Minibinder variants against a LAGLIDADG homing endonuclease

Our target is a homing endonuclease LAGLIDADG domain-containing protein from Ulvophyceae.

Here is the target sequence: MTQLESQWVVGFVDGEGCFFIGLNKNPEMTLGFQVLPEFCVVQHRRDEQILYALKKFWGFGVVRKNHGDRLCYRVRGITNLNKTIIPFFEKHSLKTKKKIDFLKFRKVLQLIENKQHLTIQGLLEIDAIRLEMNTGKSKKKLILIDGKLDLIDI

And here is the starting minibinder: QNYYAYFQERGVNKASAEALLRQLGLENNPGAKRGLAKLVRAYDRASGADEKEEAAEDAELFVQYKVLEKELQ

The predicted pose of the binder on its target:
């Protein structure tokens, strides 16, 4: 298994990484929605060894099936995101448009830290940020209708 | 505060979940109980280390949500 270095990881994530904010309906949540921050890297299974090398490099995360012949390295734990992933990319700066997505991802994690995902206004702000991330992919929008939040196609 | 470390140390099971909810004052919160029980079942069904890690990540995030929700009351 290949040992990775920080500068190589930054460059690889600049090309192949994704900072993603999920917004999933969950009836156990007071507002009915859970914000799911995720850092991921998707690769064809023939390149799977890089995903395990990333897992070894940080010491956490998972390698799981994605779609078809692809696997993903994925980190969804809030502790690992806040204490390791965010500081890593603050120290080792991304160089492409992916930095913009990283900064938005960081902002959403800050809003979560400040309990904003537990208010209607804050959740709408998080959704607005989410819709601007990873452009070119169709997303449902969170809309307030008659005092109630719902995800709708746009 | 570090629910990820809690679950890494004790696993995600009925005993650890119930003990944590009691410690957090959430033992009588039906949503907290149902949500965490679902994650215990996911952990139990997990066949490998990666699936168990993912369930523990999900448990951390869920517990953190319910704690912050309680703090706003």
């Amino acid at each position: 298994m290949t040992q990775l270095e920080s500068q190589w990881v930054v460059g690889f994530v600049d090309g192949e990484g994704c900072f993603f904010i999920g917004l999933n309906k969950n009836p156990e949540m007071t507002l009915g929605f859970q914000v799911l921050p995720e850092f991921c890297v998707v690769q064809h299974r023939r390149d799977e060894q890089i995903l395990y090398a990333l897992k070894k490099f940080w010491g956490f995360g998972v390698v799981r099936k994605n779609h078809g012949d692809r696997l993903c390295y994925r980190v969804r734990g809030i502790t690992n995101l806040n204490k390791t992933i965010i500081p890593f990319f603050e120290k080792h700066s991304l160089k492409t448009k992916k930095k913009i997505d990283f900064l938005k991802f960081r902002k959403v994690l800050q809003l979560i830290e400040n309990k904003q995902h537990l208010t209607i206004q804050g959740l709408l702000e998080i959704d607005a940020i989410r819709l601007e991330m990873n452009t070119g992919k169709s997303k449902k929008k969170l809309i307030l209708i008659d005092g109630k939040l719902d995800l709708i196609d746009i | 505060q570090n629910y990820y470390a809690y679950f890494q140390e004790r696993g995600v099971n009925k005993a650890s979940a119930e003990a944590l909810l009691r410690q957090l004052g959430l033992e009588n919160n039906p949503g907290a109980k149902r949500g965490l029980a679902k994650l215990v079942r996911a952990y139990d069904r997990a066949s490998g280390a990666d699936e168990k890690e993912e369930a523990a990540e999900d448990a951390e995030l869920f517990v953190q949500y319910k704690v912050l929700e309680k703090e706003l009351q």

Nothing here rests on a measurement; the structures and the effects on binding are all computed predictions.

1. We begin with K66A, and predicted binding is weaker than for the starting design, our incumbent. Lys66, on the binder's fourth helix, donates a hydrogen bond to the backbone of target Glu28. Alanine has neither the reach nor the donor group, and keeps no stable contact. New contacts from binder Glu57 and Gln64 apparently do not make up the loss.

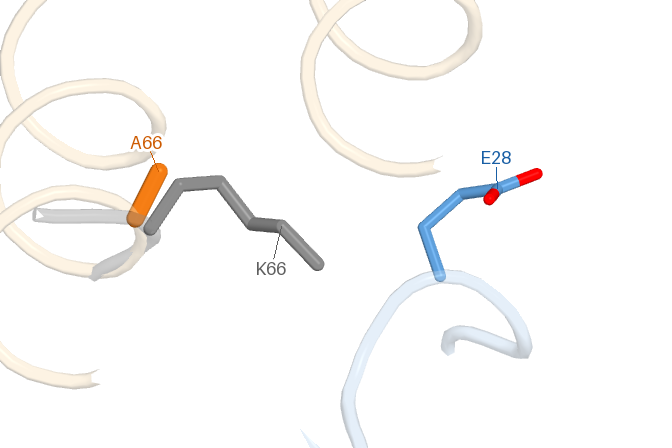
K66A beside target Glu28, with the old side chain in gray, the new one in orange and the target in blue. Here and below, any dashes link polar atoms that lie close in one sampled model; a bond that most other predictions lack is treated as absent in the text.

2. E57W seems, in the prediction, to hurt binding badly. Binder Glu57, also on helix 4, rests against target Arg76 and Gly77. With tryptophan, the binder cannot be placed reliably on the target, so we have no new contacts to read. Perhaps the large ring finds no room against this target loop.

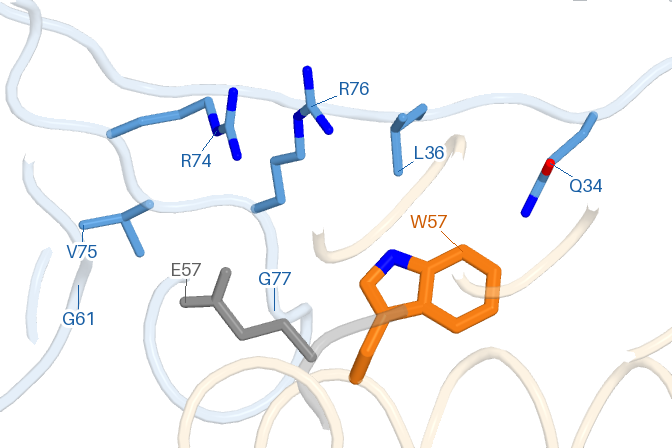
E57W among target residues including Leu36, Arg74, Arg76 and Gly77.

3. D50I is predicted to be a large impairment. On helix 4, binder Asp50 forms a salt bridge with target Lys55, leans on Val62 and accepts a hydrogen bond from the Val63 backbone. Isoleucine can supply neither polar interaction, which may be why this variant has no dependable modelled position on the target.

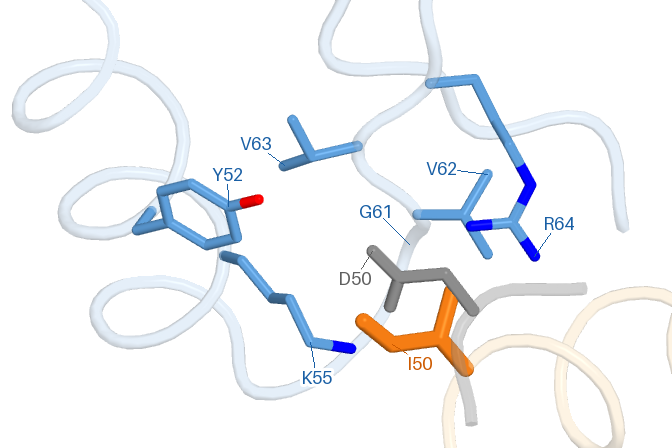
D50I with nearby target residues, including Lys55, Val62 and Val63.

4. Binding after E60S is expected to be weaker. Binder Glu60, midway along helix 4, lies against target Gly77, Ile78 and Thr79, hydrogen bonding to the backbone of the latter two and to the Thr79 side chain. A target helix begins here, and the exposed amides at such a spot generally suit a carboxylate. Serine, short and neutral, loses its hold on the site.

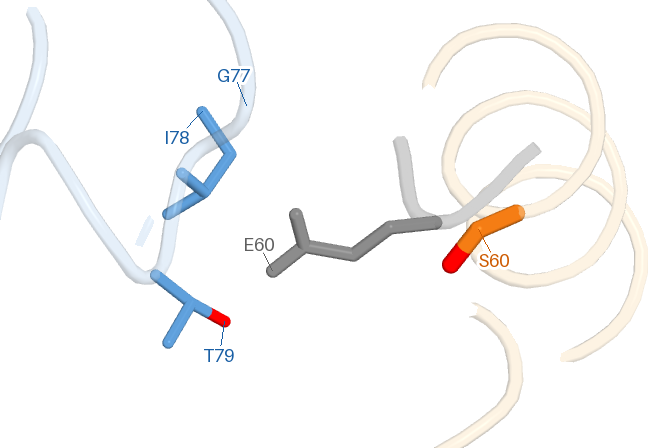
E60S beside target Gly77, Ile78 and Thr79.

5. E54Q appears to hurt modelled binding. From helix 4, binder Glu54 makes salt bridges with target Arg64, Arg74 and Arg76. Glutamine manages only a hydrogen bond to Arg74. Since the two side chains are nearly the same size, we can infer that the negative charge is what suits this arginine cluster.

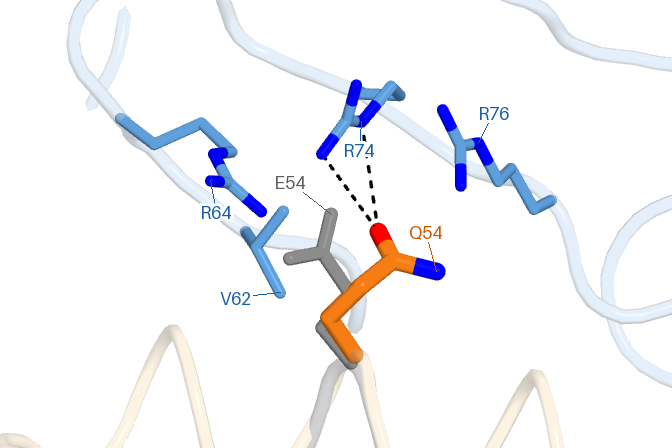
E54Q with target Val62, Arg64, Arg74 and Arg76.

6. Y4E, on the binder's first helix, comes out as a large predicted impairment. Tyr4 lies against target Asn80 and hydrogen bonds to it, whereas glutamate only grazes it. Elsewhere, binder Leu61 loses target Leu36 and binder Tyr65 loses target Leu118, although other contacts appear. The ring may help seat the binder as a whole.

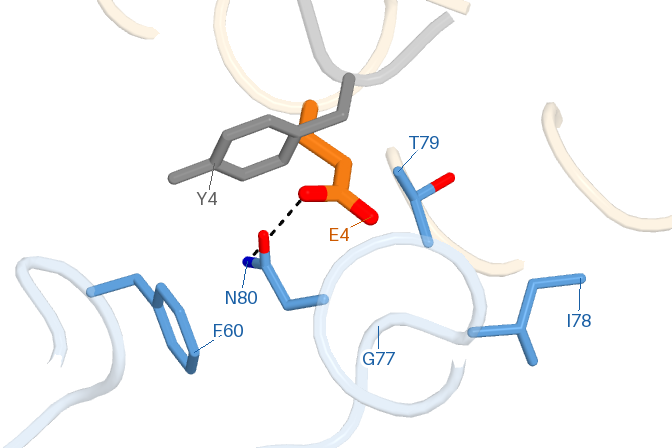
Y4E near target Phe60 and the stretch from Gly77 to Asn80.

7. After A55V, predicted binding is much stronger. Neither alanine nor valine at this helix 4 position has a lasting contact with the target, but the neighbors gain: binder Glu54 now meets target Val62, and binder Glu57 hydrogen bonds to the backbone of target Arg76 and Gly77. Valine may fill space within the binder and settle the helix, though the contacts do not establish that. This variant becomes the incumbent, and we carry A55V forward.

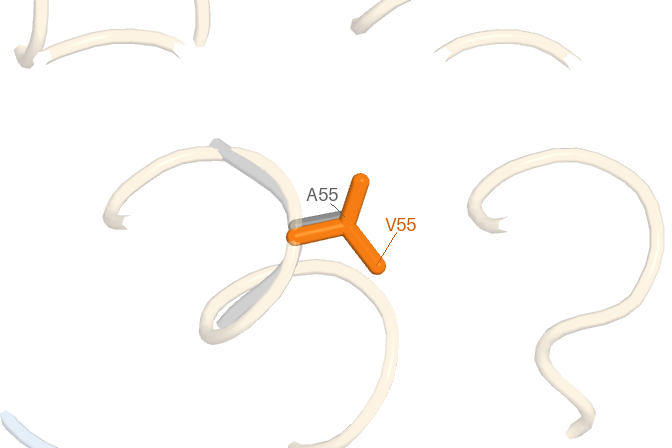
A55V, with no target residue near enough to be drawn.

8. E69M seems to do serious harm to computed binding. In the incumbent, Glu69, late in helix 4, hydrogen bonds to target Thr30. Methionine instead nestles against target Thr30 and Leu118, and binder Glu57 loses its bond to the target Gly77 backbone. Nonpolar contact is apparently a poor exchange for the hydrogen bond here.

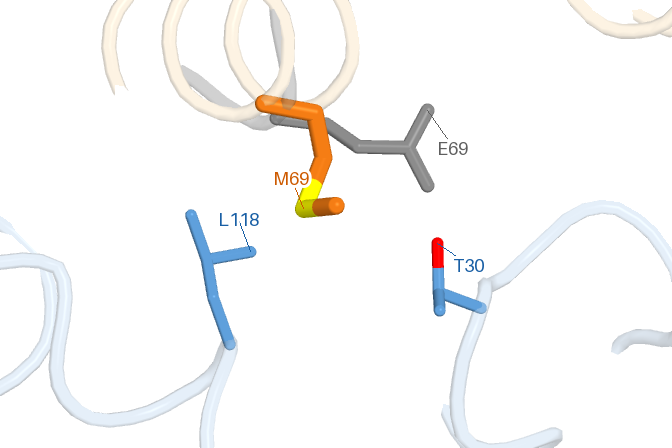
E69M beside target Thr30 and Leu118.

9. For E54R, the prediction is a severe impairment. Binder Glu54 pairs with target Arg64, Arg74 and Arg76 and touches Val62; with arginine in its place, no trustworthy arrangement of the complex emerges. Repulsion between like charges is the natural inference, and it agrees with the cost of removing the charge in E54Q.

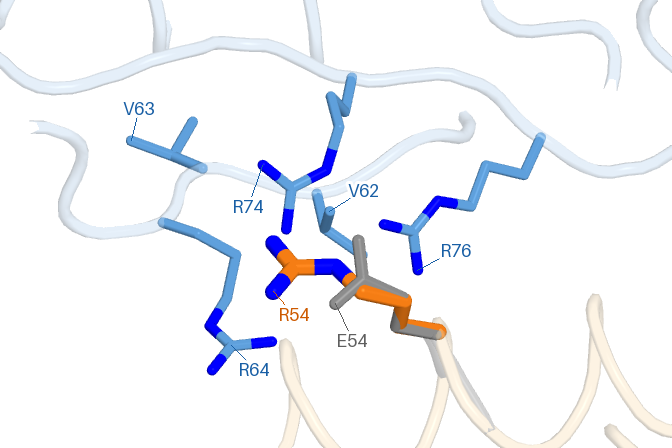
E54R laid onto the earlier design's pose, with target Val62, Val63, Arg64, Arg74 and Arg76.

10. Binding after Y65L is computed to be weaker. Binder Tyr65, on helix 4, sits against target Met29, His117 and Leu118 and hydrogen bonds to the Thr30 backbone. Leucine keeps Met29 and His117 and adds target Gln34, but gives up Leu118 and the hydrogen bond. Contacts also shift farther away, with binder Asp50 and Glu54 leaving target Val62. The site probably favors both the reach of the ring and its hydroxyl.

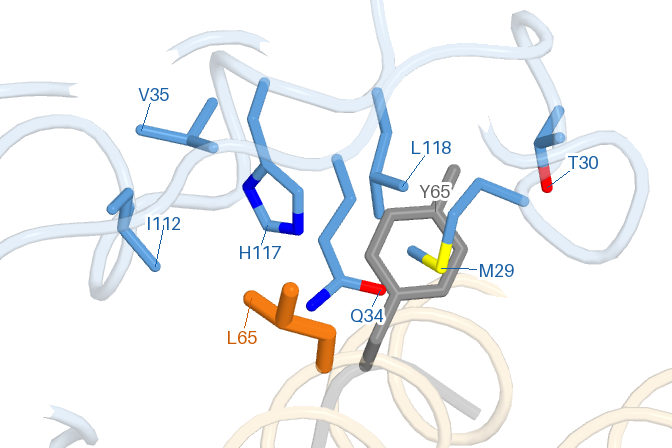
Y65L among target residues including Met29, Thr30, Gln34, His117 and Leu118.

11. E51D looks harmful to predicted binding. Binder Glu51, early in helix 4, rests on target Arg64. Aspartate keeps the charge but is a carbon shorter and hardly reaches that arginine, while binder Glu54 loses its contact with target Val62. So length seems to matter even when charge is preserved.

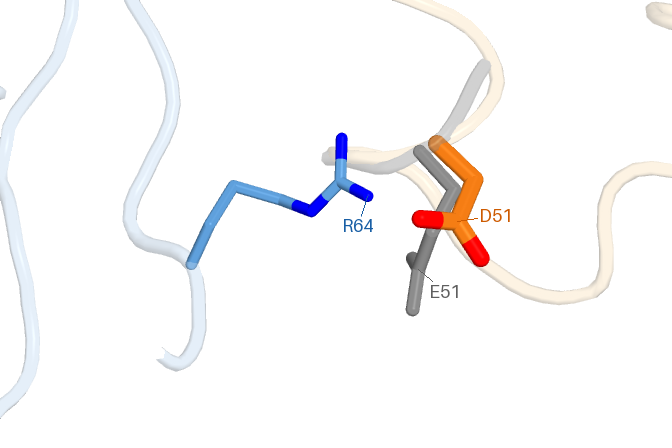
E51D beside target Arg64.

12. E60W is a large impairment in the modelled complex. Binder Glu60's hydrogen bonds to target Ile78 and Thr79 disappear, and tryptophan lies only against Gly77. The wider interface rearranges, with binder Asp50 and Glu51 losing contacts as others form. As with serine, the missing carboxylate is a likely cause, and bulk may add to the cost.

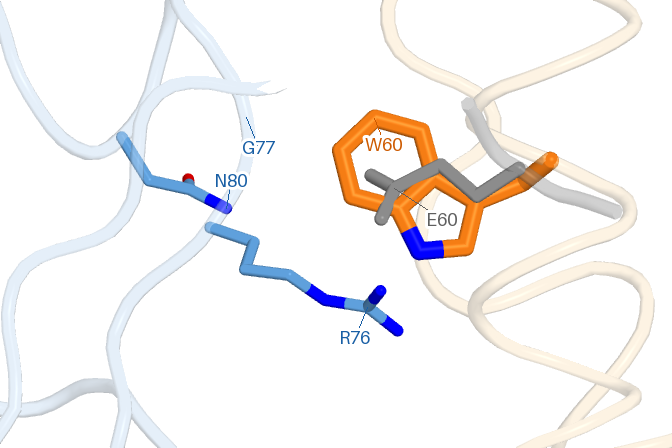
E60W with the old binder laid onto the new pose, near target Arg76, Gly77 and Asn80.

13. With K38F, expected binding is much weaker. This position is on the binder's third helix, and neither side chain engages the target consistently. Despite some gains elsewhere, binder Tyr4 no longer rests on target Asn80, and binder Asp50 loses target Val62 and Val63. The effect looks indirect, and the contacts do not tell us its cause.

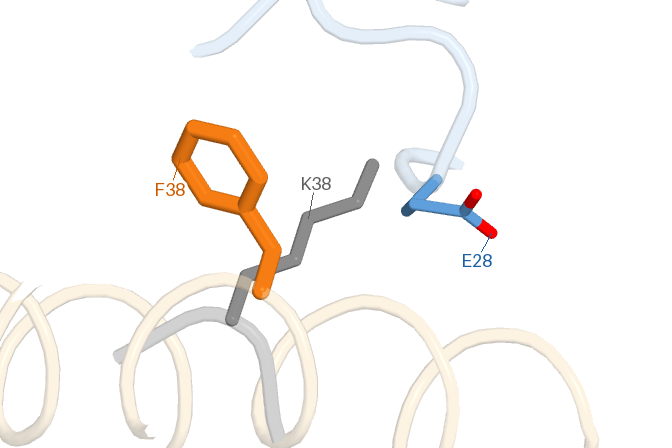
K38F with target Glu28.

14. N2T seems not to matter for predicted binding. In the loop at the binder's start, Asn2 only brushes target Thr79, while threonine settles against it. Closer contact here brings no evident benefit, so the incumbent keeps its asparagine.

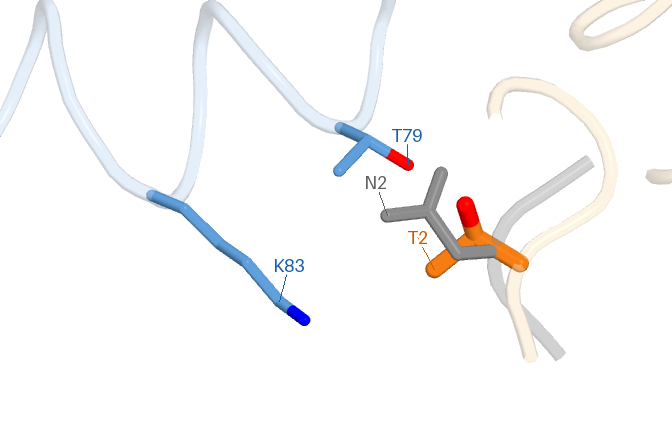
N2T near target Thr79 and Lys83.

15. K66A, now in the presence of Val55, is again a predicted impairment. Binder Lys66's hydrogen bond to the target Glu28 backbone goes, and alanine offers nothing in its place. Binder Lys38 picks up a salt bridge to that same glutamate, but apparently cannot compensate.

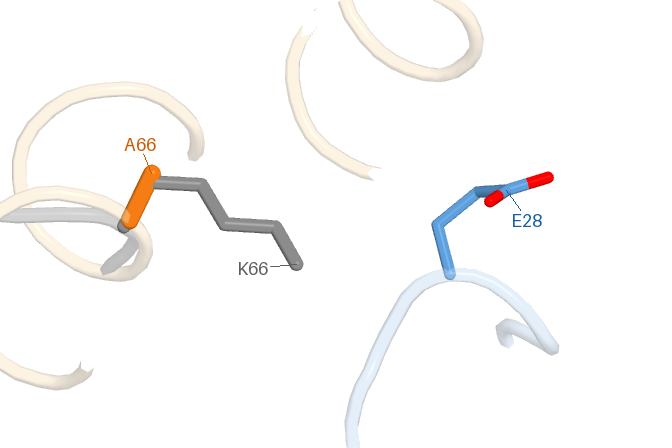
K66A shown with target Glu28.

16. Modelled binding after E54H is far weaker. Histidine hydrogen bonds to target Arg64 and Arg74 and lies against Arg64, but binder Glu54's salt bridges and its contact with target Arg76 are gone. Binder Asp50 and Glu51 lose contacts too. As with glutamine, hydrogen bonds from a largely neutral side chain seem unable to replace the charge, and the ring may also disturb the neighbors.

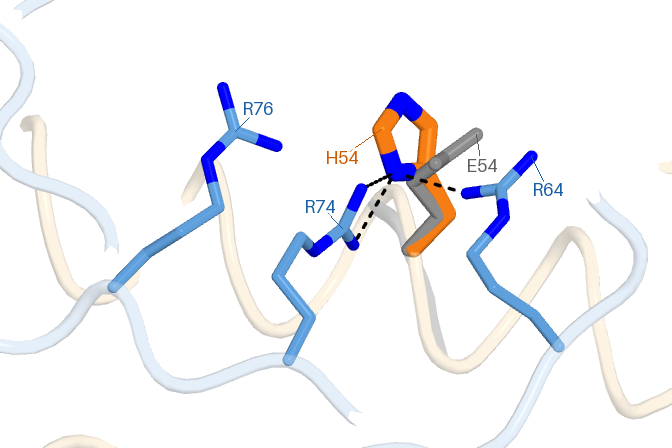
E54H with the old binder laid onto the new pose, beside target Arg64, Arg74 and Arg76.

17. L68Q appears to help predicted binding. Binder Leu68, toward the end of helix 4, leans on target Lys115. Glutamine keeps that contact and adds hydrogen bonds to target His117 and the Ile112 backbone. Its amide probably satisfies polar groups that leucine cannot. This variant becomes the incumbent.

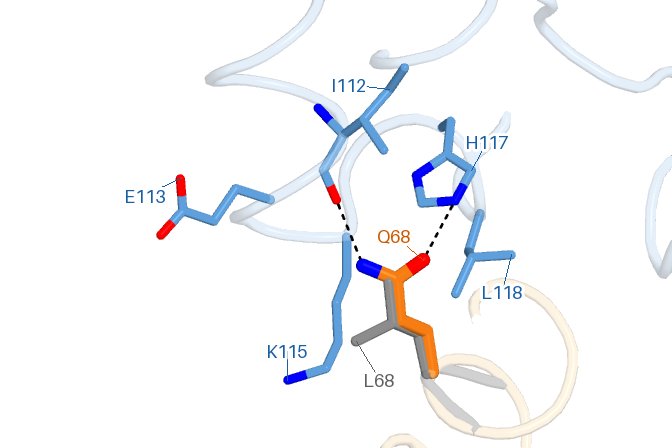
L68Q with target Ile112, Glu113, Lys115, His117 and Leu118.

Our best design overall carries A55V and L68Q. It is predicted to bind far better than the start, with a confidently modelled interface.

Here is its sequence: QNYYAYFQERGVNKASAEALLRQLGLENNPGAKRGLAKLVRAYDRASGADEKEEVAEDAELFVQYKVQEKELQ

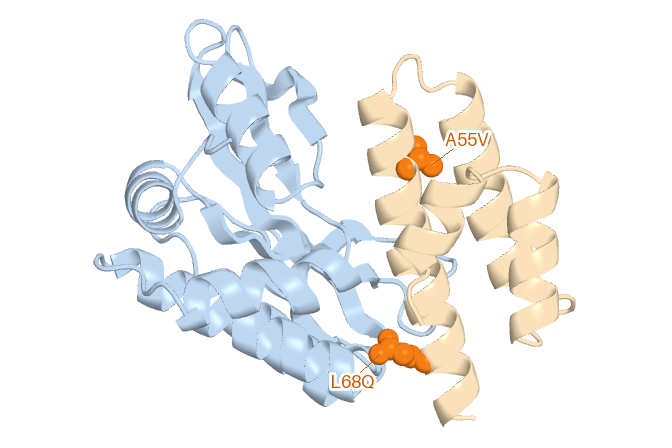
The whole final complex, with the target in pale blue, the binder in pale orange and the A55V and L68Q side chains as orange spheres.

So what does this target want from a binder? The predictions favor an interface carried mainly by helix 4, with an acidic first half. Binder Asp50 pairs with target Lys55, binder Glu54 with the arginine cluster, and binder Asp58 with target Arg76, although Asp58 is never varied here. Glutamate is also favored at binder position 51 for its reach, and at 57 and 60, where it accepts hydrogen bonds from the target backbone between Arg76 and Thr79.

Farther along, the predictions favor nonpolar contact bordered by hydrogen bonds. Binder Leu61 and Phe62, also unvaried, cover target Leu36, Ile78 and Met29, and tyrosine is preferred to leucine at binder position 65. Around them, binder Lys66, Gln68 and Glu69 supply long polar side chains. Away from this face, the binder does better with tyrosine at 4 and valine at 55.

The predictions argue against neutralizing or reversing the charge at binder position 54, shortening the side chains at 51, 60 or 66, trading the acids at 50 or 69 for nonpolar residues, and putting bulky aromatics at 38, 57 or 60. And as positions 38 and 55 suggest, a residue can matter greatly to predicted binding without any lasting contact of its own.